Interviewer: The target is a LytR/AlgR family response regulator transcription factor from Coprobacillaceae: MLLKDIFYMERKLRTTFIVTPTHTYSTSEKLEDLLKRLGETFAMPHRSYIINLKMVQEITKDSALLVDGTSIPISRSYYKTLKDQINNLIP

The starting design is a 66-residue minibinder: MSEEEERKLRKFVRENYREGGTYTVPARYGRSMRRIARKLAREFPVYIIIVEDDDGEITLVLIKYQ

The predicted pose of the binder on its target:
């Protein structure tokens, strides 16, 4: 599994699902621990999700639309930080 | 968006896709910006994110490929 292929990760109960175009992987690792090992192009829009910013088509106040049509919720407390992180990816 | 405004956006992407950058338009251009951005994302080797701000402005964010 390559990091560049990840669309998003979702935490459900005690399991983290890692979604790619071809397969969904699972791990017991928590999102906050996974995020520490991921590069700057991964972000949390919501306490239950990590998204790959390279796979994002659009950000609104309520959701991130991925290039495959998947919609990921953005919580109000994460919105500002998410926008700041996107802005930090450009010169 | 008028034809002239669309040409300006295309020019911006052509000039900036290698390094990245941002282009912001008023809220009233949101539908046309989204349509044009999807087209440009297929034409240039660049990641394009559309960000809708709280005040309704629409920003096209170019993120260079590695």
């Amino acid at each position: 599994m390559l990091l560049k292929d990840i669309f998003y990760m979702e935490r459900k109960l005690r399991t983290t699902f890692i979604v790619t175009p071809t397969h969904t992987y699972s791990t017991s690792e928590k999102l906050e621990d996974l995020l520490k090992r991921l590069g700057e192009t991964f972000a949390m829009p919501h306490r239950s999700y990590i998204i790959n910013l390279k796979m994002v088509q659009e950000i609104t106040k309520d959701s991130a639309l991925l290039v495959d049509g998947t919609s990921i919720p953005i919580s109000r407390s994460y919105y500002k930080t998410l926008k700041d992180q996107i802005n930090n990816l450009i010169p | 968006m008028s034809e002239e405004e669309e040409r300006k956006l295309r020019k911006f992407v052509r000039e900036n896709y290698r390094e990245g950058g941002t282009y912001t338009v008023p809220a009233r251009y949101g539908r046309s910006m989204r349509r044009i951005a999807r087209k440009l994302a297929r034409e240039f080797p660049v990641y394009i994110i559309i960000v809708e701000d709280d005040d309704g402005e629409i920003t096209l964010v170019l993120i260079k490929y590695q």

Where do they meet?

Designer: The binder's second strand pairs with a target strand through backbone hydrogen bonds to Q57 and I59. Its second helix reaches the target's E58, and its third strand lies against the target's I86, L89 and I90. All structures here are computer models, and the binding effects are predicted from them, not measured.

Interviewer: Would you keep the binder's I49→Y variant or drop it?

Designer: Drop it; predicted binding suffers badly. Binder I49, on the second strand, grazes the target's L53, V56, Q57, I59 and I86. With tyrosine, the binder has no reliable placement, perhaps because the ring is too bulky for this mostly nonpolar spot.

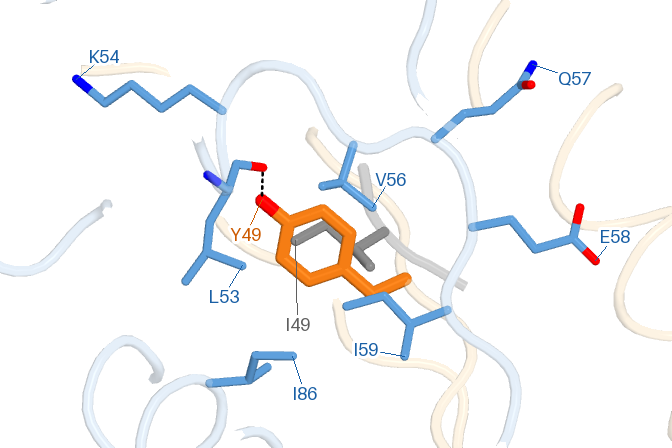
Binder swap I49→Y, with the old side chain gray, the new one orange and target residues, including L53, V56, I59 and I86, blue. Here and below, any dashes link polar atoms that lie close in one sampled model; the description keeps to bonds found in a majority of the models.

Interviewer: True or false: D53→N with E57→T strengthens binding.

Designer: True, predicted binding improves greatly, making this the current lead. On the binder's second strand, position 53 trades a salt bridge with the target's K83 for a hydrogen bond. Binder position 57, on the third strand, makes no steady contact either way. Both swaps remove negative charge, but the contacts don't explain the gain, and neither can take sole credit.

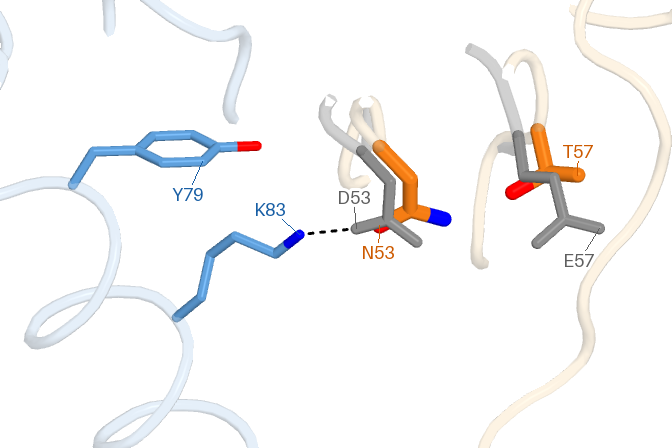
Binder swaps D53→N and E57→T, with the target's Y79 and K83.

Interviewer: Should I expect G21→W to leave binding intact, or change it?

Designer: Expect a large change for the worse. Binder G21, on the first strand, only brushes the target's I90, and the tryptophan variant finds no convincing pose. There may be no room for a side chain.

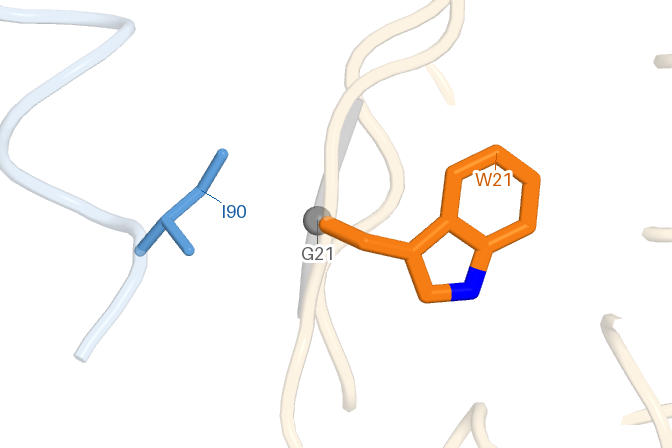
Binder swap G21→W, with the target's I90.

Interviewer: Does I50→F make this binder stickier?

Designer: No, it is predicted to be far less sticky. This second-strand position keeps its backbone bonds to the target's Q57 and I59 and its packing against E58. Elsewhere, binder R38 gains a salt bridge to target E58, while binder T22 loses target I90. The ring may shift how the binder sits.

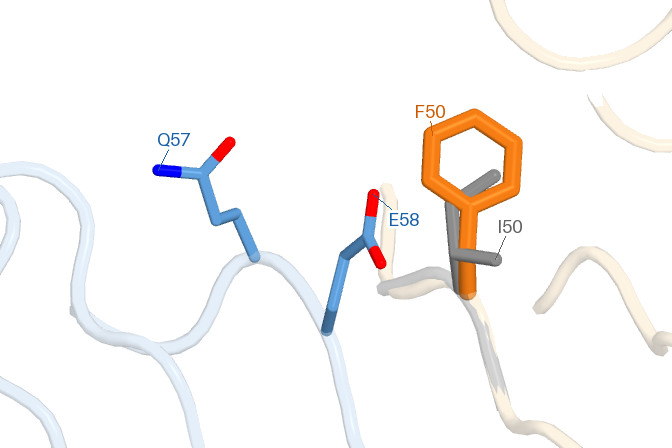
Binder swap I50→F, with the target's Q57 and E58.

Interviewer: Would you keep or drop V51→G with E52→D?

Designer: Drop it; computed binding falls sharply. In the current lead's pairing strand, V51 rests against the target's I59 and K83, while binder E52 contacts the target's I59, T60 and Y79. The variant cannot be placed reliably. Glycine removes a packing side chain and may loosen the strand, though aspartate also tends to suit strands poorly.

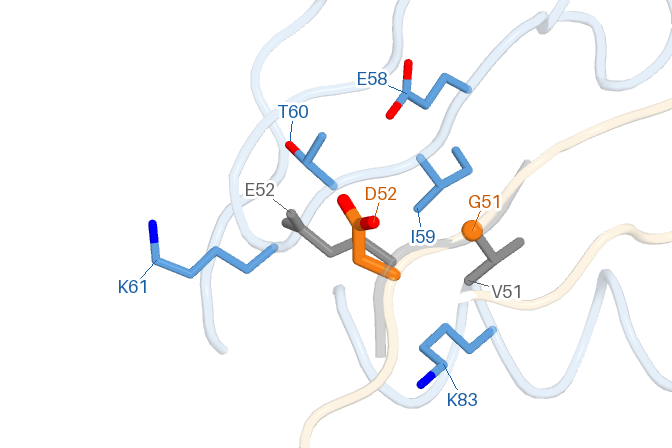
Binder swaps V51→G and E52→D laid onto the earlier design's pose, with target residues including I59, T60 and K83.

Interviewer: True or false: I49→N with N53→D strengthens binding.

Designer: False; predicted binding gets much weaker. Binder N49 still meets target V56 and adds a hydrogen bond to the backbone of target L53, while binder D53 restores the salt bridge to target K83. However, the binder's E52 and V61 lose their packing against the target's T60 and I90, respectively. The added polar contacts apparently don't compensate.

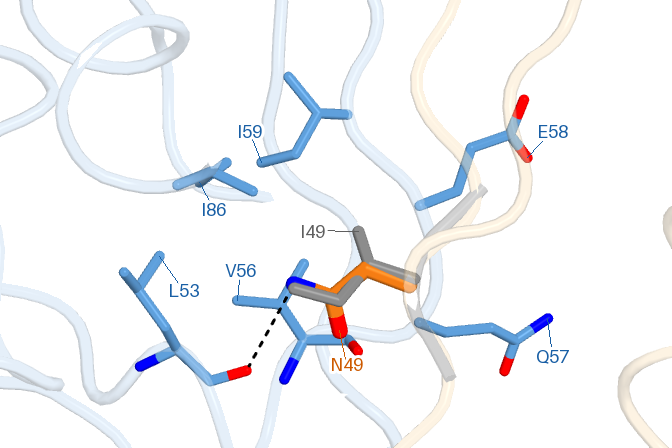
Binder swap I49→N, with target residues including L53, V56 and I86.

Interviewer: Should I expect I49→T with V51→Q to leave binding intact?

Designer: No, expect it to get much worse. The binder's I49 and V51 cover the target's V56, I59 and K83, and with both replaced, no dependable pose emerges. Polar side chains probably suit this greasy patch poorly.

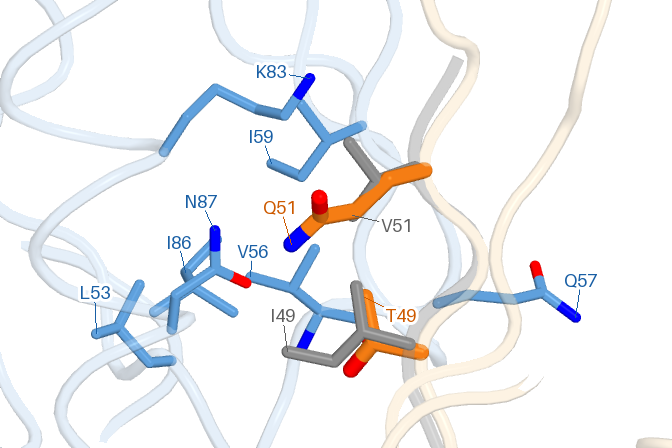
Binder swaps I49→T and V51→Q, with target residues including V56, I59, K83 and I86.

Interviewer: Does R34→Q make it stickier?

Designer: No, far less sticky in the prediction. Binder R34, on the second helix, lies against the target's E58 and forms a salt bridge with it. Neutral glutamine leaves the binder's placement uncertain, suggesting that the charge pair helps anchor it.

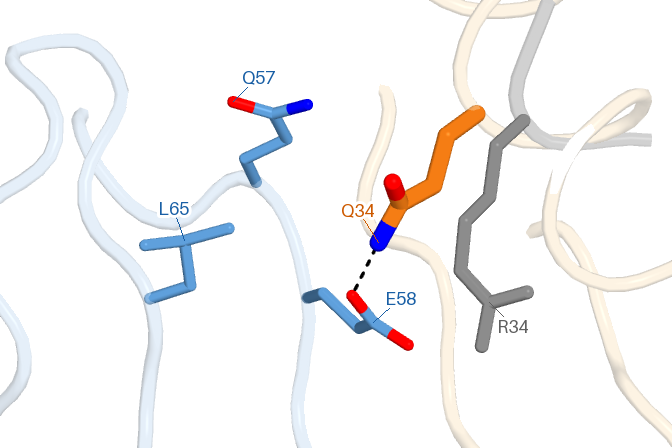
Binder swap R34→Q, with the target's Q57, E58 and L65.

Interviewer: Would you keep Y47→R with V51→L?

Designer: Drop it; modelled binding suffers greatly. On the second strand, binder R47 preserves tyrosine's contact with the target's K54 and adds hydrogen bonds to the target backbone at K54 and V56. Binder L51 keeps target I59 but loses K83, and the binder's T22 and V61 come away from the target's I90 and I86. Lost packing may outweigh the new bonds.

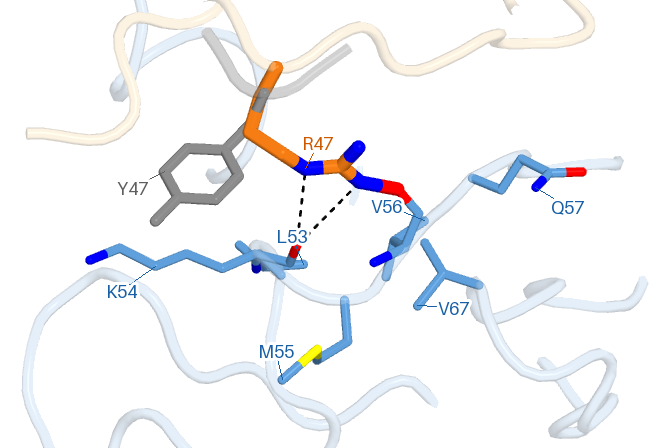
Binder swap Y47→R, with target residues including K54 and V56.

Interviewer: True or false: E52→M with D54→Y strengthens binding.

Designer: False; predicted binding is essentially unchanged, so the current lead stays. Binder M52 retains the backbone bonds to the target's I59 and Y79, and packs against K61 as well as T60. In the adjoining binder loop, D54 merely skims target Y79, whereas Y54 settles against it and target K61. More contact brings no evident benefit here.

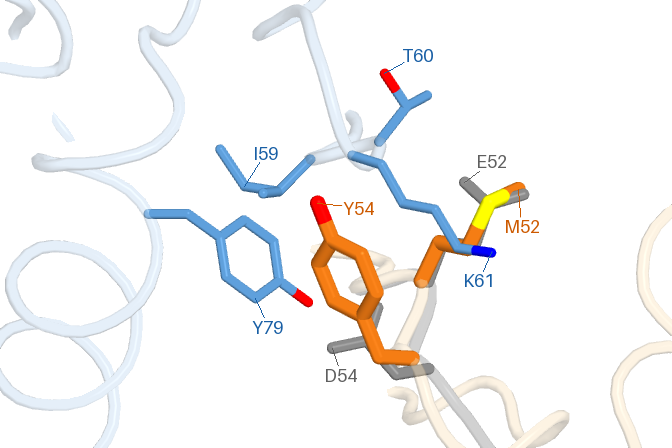
Binder swaps E52→M and D54→Y, with the target's I59, T60, K61 and Y79.

Interviewer: Should E19→V with N53→M leave binding intact, or change it?

Designer: The prediction is a large change for the worse. Binder E19, on the first helix, hardly reaches target P91, while binder N53 hydrogen-bonds to target K83. The variant has no trustworthy pose. Methionine's side chain is a poor substitute for that bond, but either swap could be responsible.

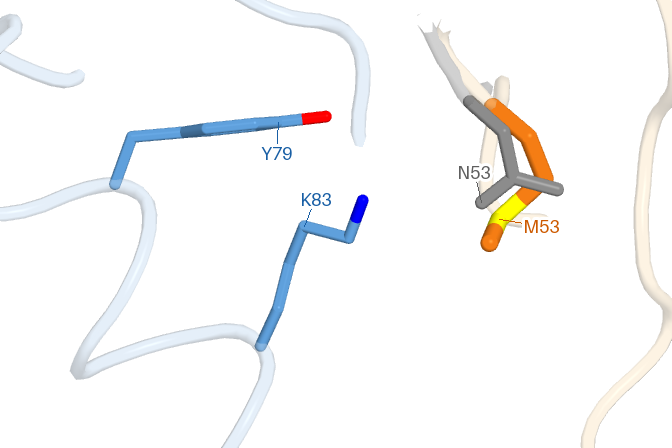
Binder swap N53→M, with the target's Y79 and K83.

Interviewer: Does I50→T with E52→M make it stickier?

Designer: No, it is computed to be less sticky. Both positions keep their backbone bonds. Binder T50 exchanges packing against target E58 for a hydrogen bond to the backbone of target Q57, and binder T22 loses target I90. Since E52→M is tolerated alongside D54→Y, threonine is the likelier cause, though it isn't isolated.

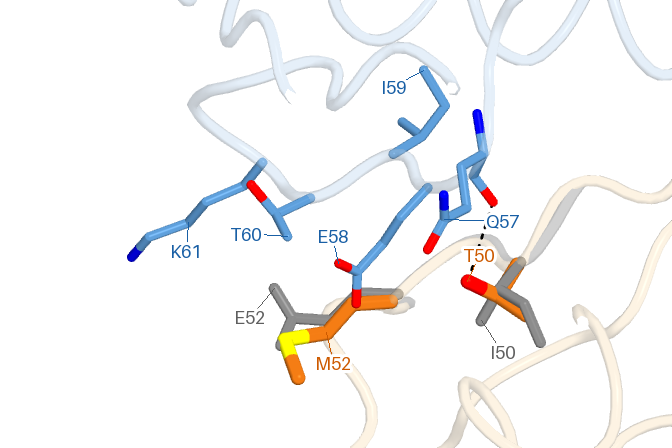
Binder swaps I50→T and E52→M, with the target's Q57 through K61.

Interviewer: Would you keep the G21→V variant or drop it?

Designer: Drop it; predicted binding is far weaker. Like glycine, valine only grazes the target's I90. The binder's I49 and V51 gain target I86, but its T22 loses target I90 and its I49 loses target V56. Taken with tryptophan, this suggests that the position needs glycine's smallness or backbone freedom.

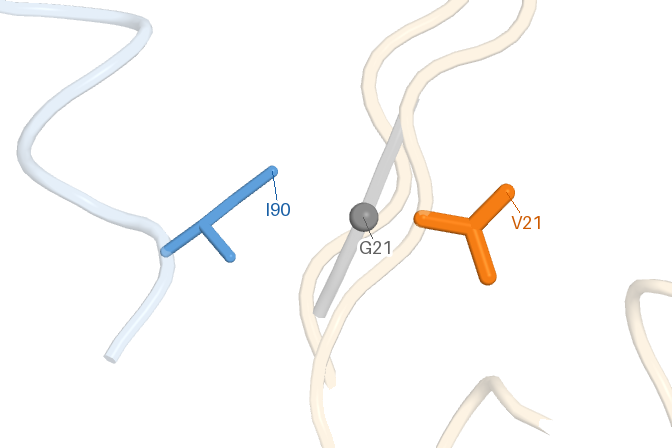
Binder swap G21→V, with the target's I90.

Interviewer: True or false: K8→E with I50→V strengthens binding.

Designer: True, predicted binding improves, and this becomes the current lead. Binder position 8, on the first helix, has no steady target contact before or after. Binder V50 keeps the strand pairing but loses packing against target E58 in this model. Meanwhile, binder R38 reaches target Q57, binder I49 reaches target I86, and binder E52 hydrogen-bonds to the backbone of target K61. The smaller valine may let the strand settle, though K8→E could contribute.

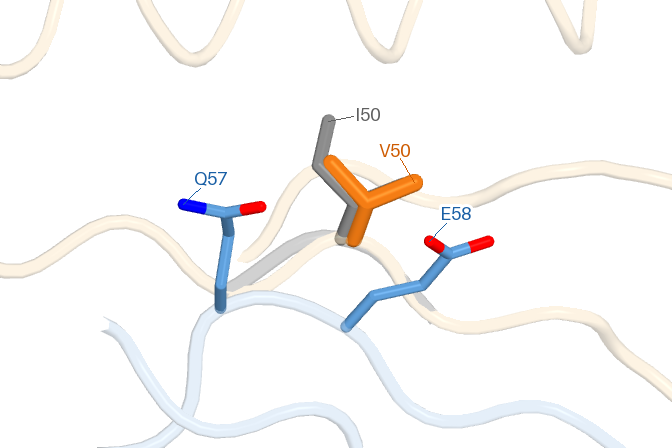
Binder swap I50→V, with the target's Q57 and E58.

Interviewer: Should I expect K64→P to leave binding intact, or change it?

Designer: Expect a change for the better; this is now the current lead. In the loop after the binder's third strand, lysine makes no lasting contact, whereas proline rests against the target's P91. Its rigid ring plausibly extends the nonpolar interface.

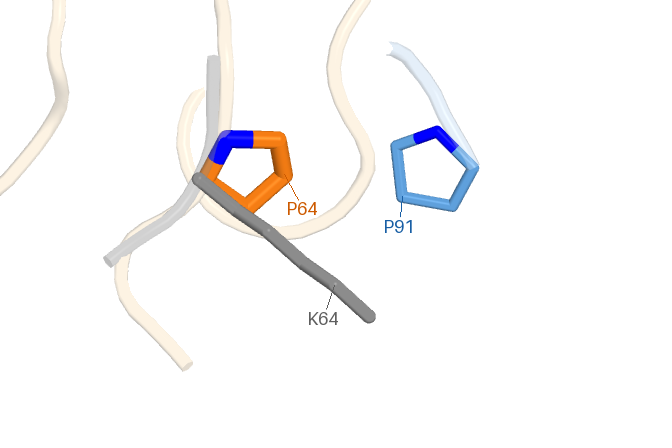
Binder swap K64→P, with the target's P91.

Interviewer: Does R34→P with N53→S make it stickier?

Designer: No, it is predicted to be much less sticky. The salt bridge to the target's E58 and the hydrogen bond to its K83 both give way to glancing contacts. The binder's I49 and E52 also lose the target's V56 and K61. Proline may additionally distort the helix.

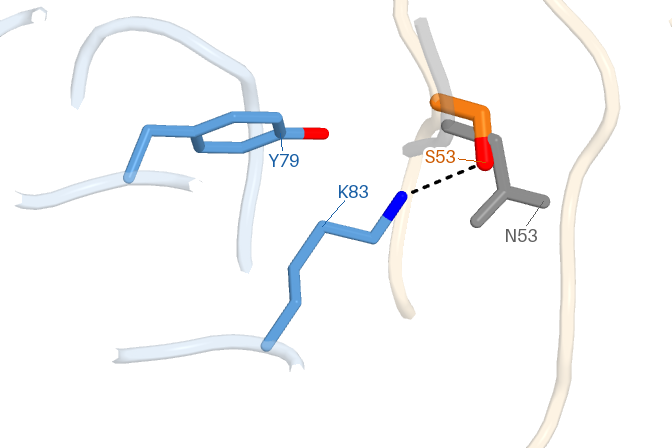
Binder swap N53→S, with the target's Y79 and K83.

Interviewer: Would you keep the S32→D variant or drop it?

Designer: Either way; predicted binding hardly shifts, and the current lead stays. Neither residue at this spot on the binder's second helix steadily touches the target, which probably explains the tolerance.

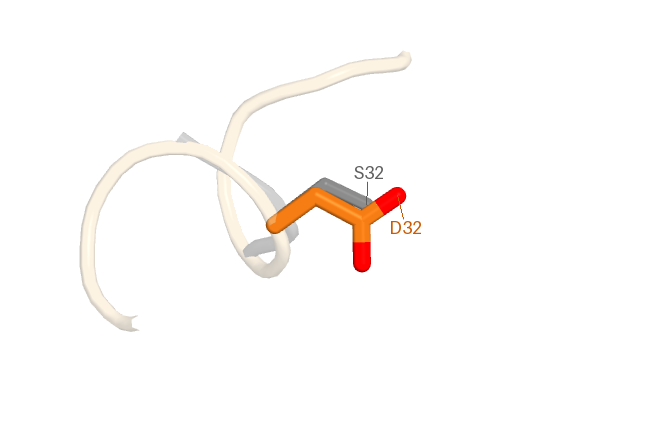
Binder swap S32→D, with no target residue close enough to draw.

Interviewer: Which design comes out best overall?

Designer: The one carrying K8→E, I50→V, D53→N, E57→T and K64→P. It has a confidently modelled interface, in which its V50 does pack against target E58, and is predicted to bind far better than the start.

Its sequence is: MSEEEERELRKFVRENYREGGTYTVPARYGRSMRRIARKLAREFPVYIIVVENDDGTITLVLIPYQ

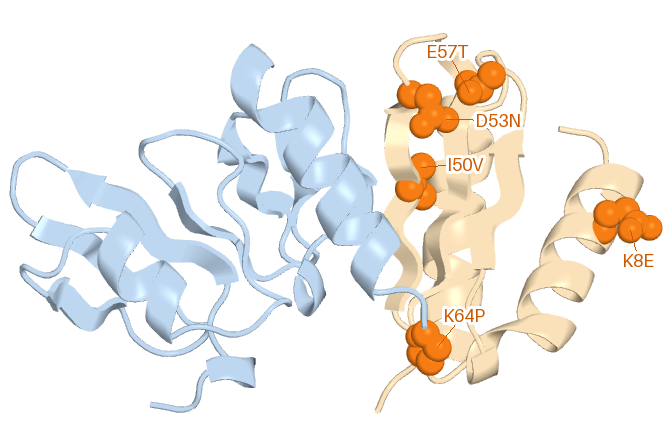
The final complex, with the target pale blue, the binder pale orange and side chains that differ from the start as orange spheres.

Interviewer: What does this target want from a binder?

Designer: The predictions favor a binder strand whose positions 50 and 52 pair with the target's backbone at Q57 and I59. They prefer nonpolar, beta-branched side chains along it: binder I49 against target V56 and I86, binder V50 beside target E58, and binder V51 against target I59 and K83.

Around that strand, they favor binder R34 for the target's E58 and, less certainly, neutral binder N53 for its K83. Binder Y47 covers target K54, while the binder's nonpolar V61, I63 and P64 cover the target's I86, L89, I90 and P91.

They argue against aromatic rings at binder positions 49 and 50, replacing G21, or removing R34's charge. Polar side chains at binder positions 49 to 51 also look unfavorable, although that evidence comes only from paired swaps.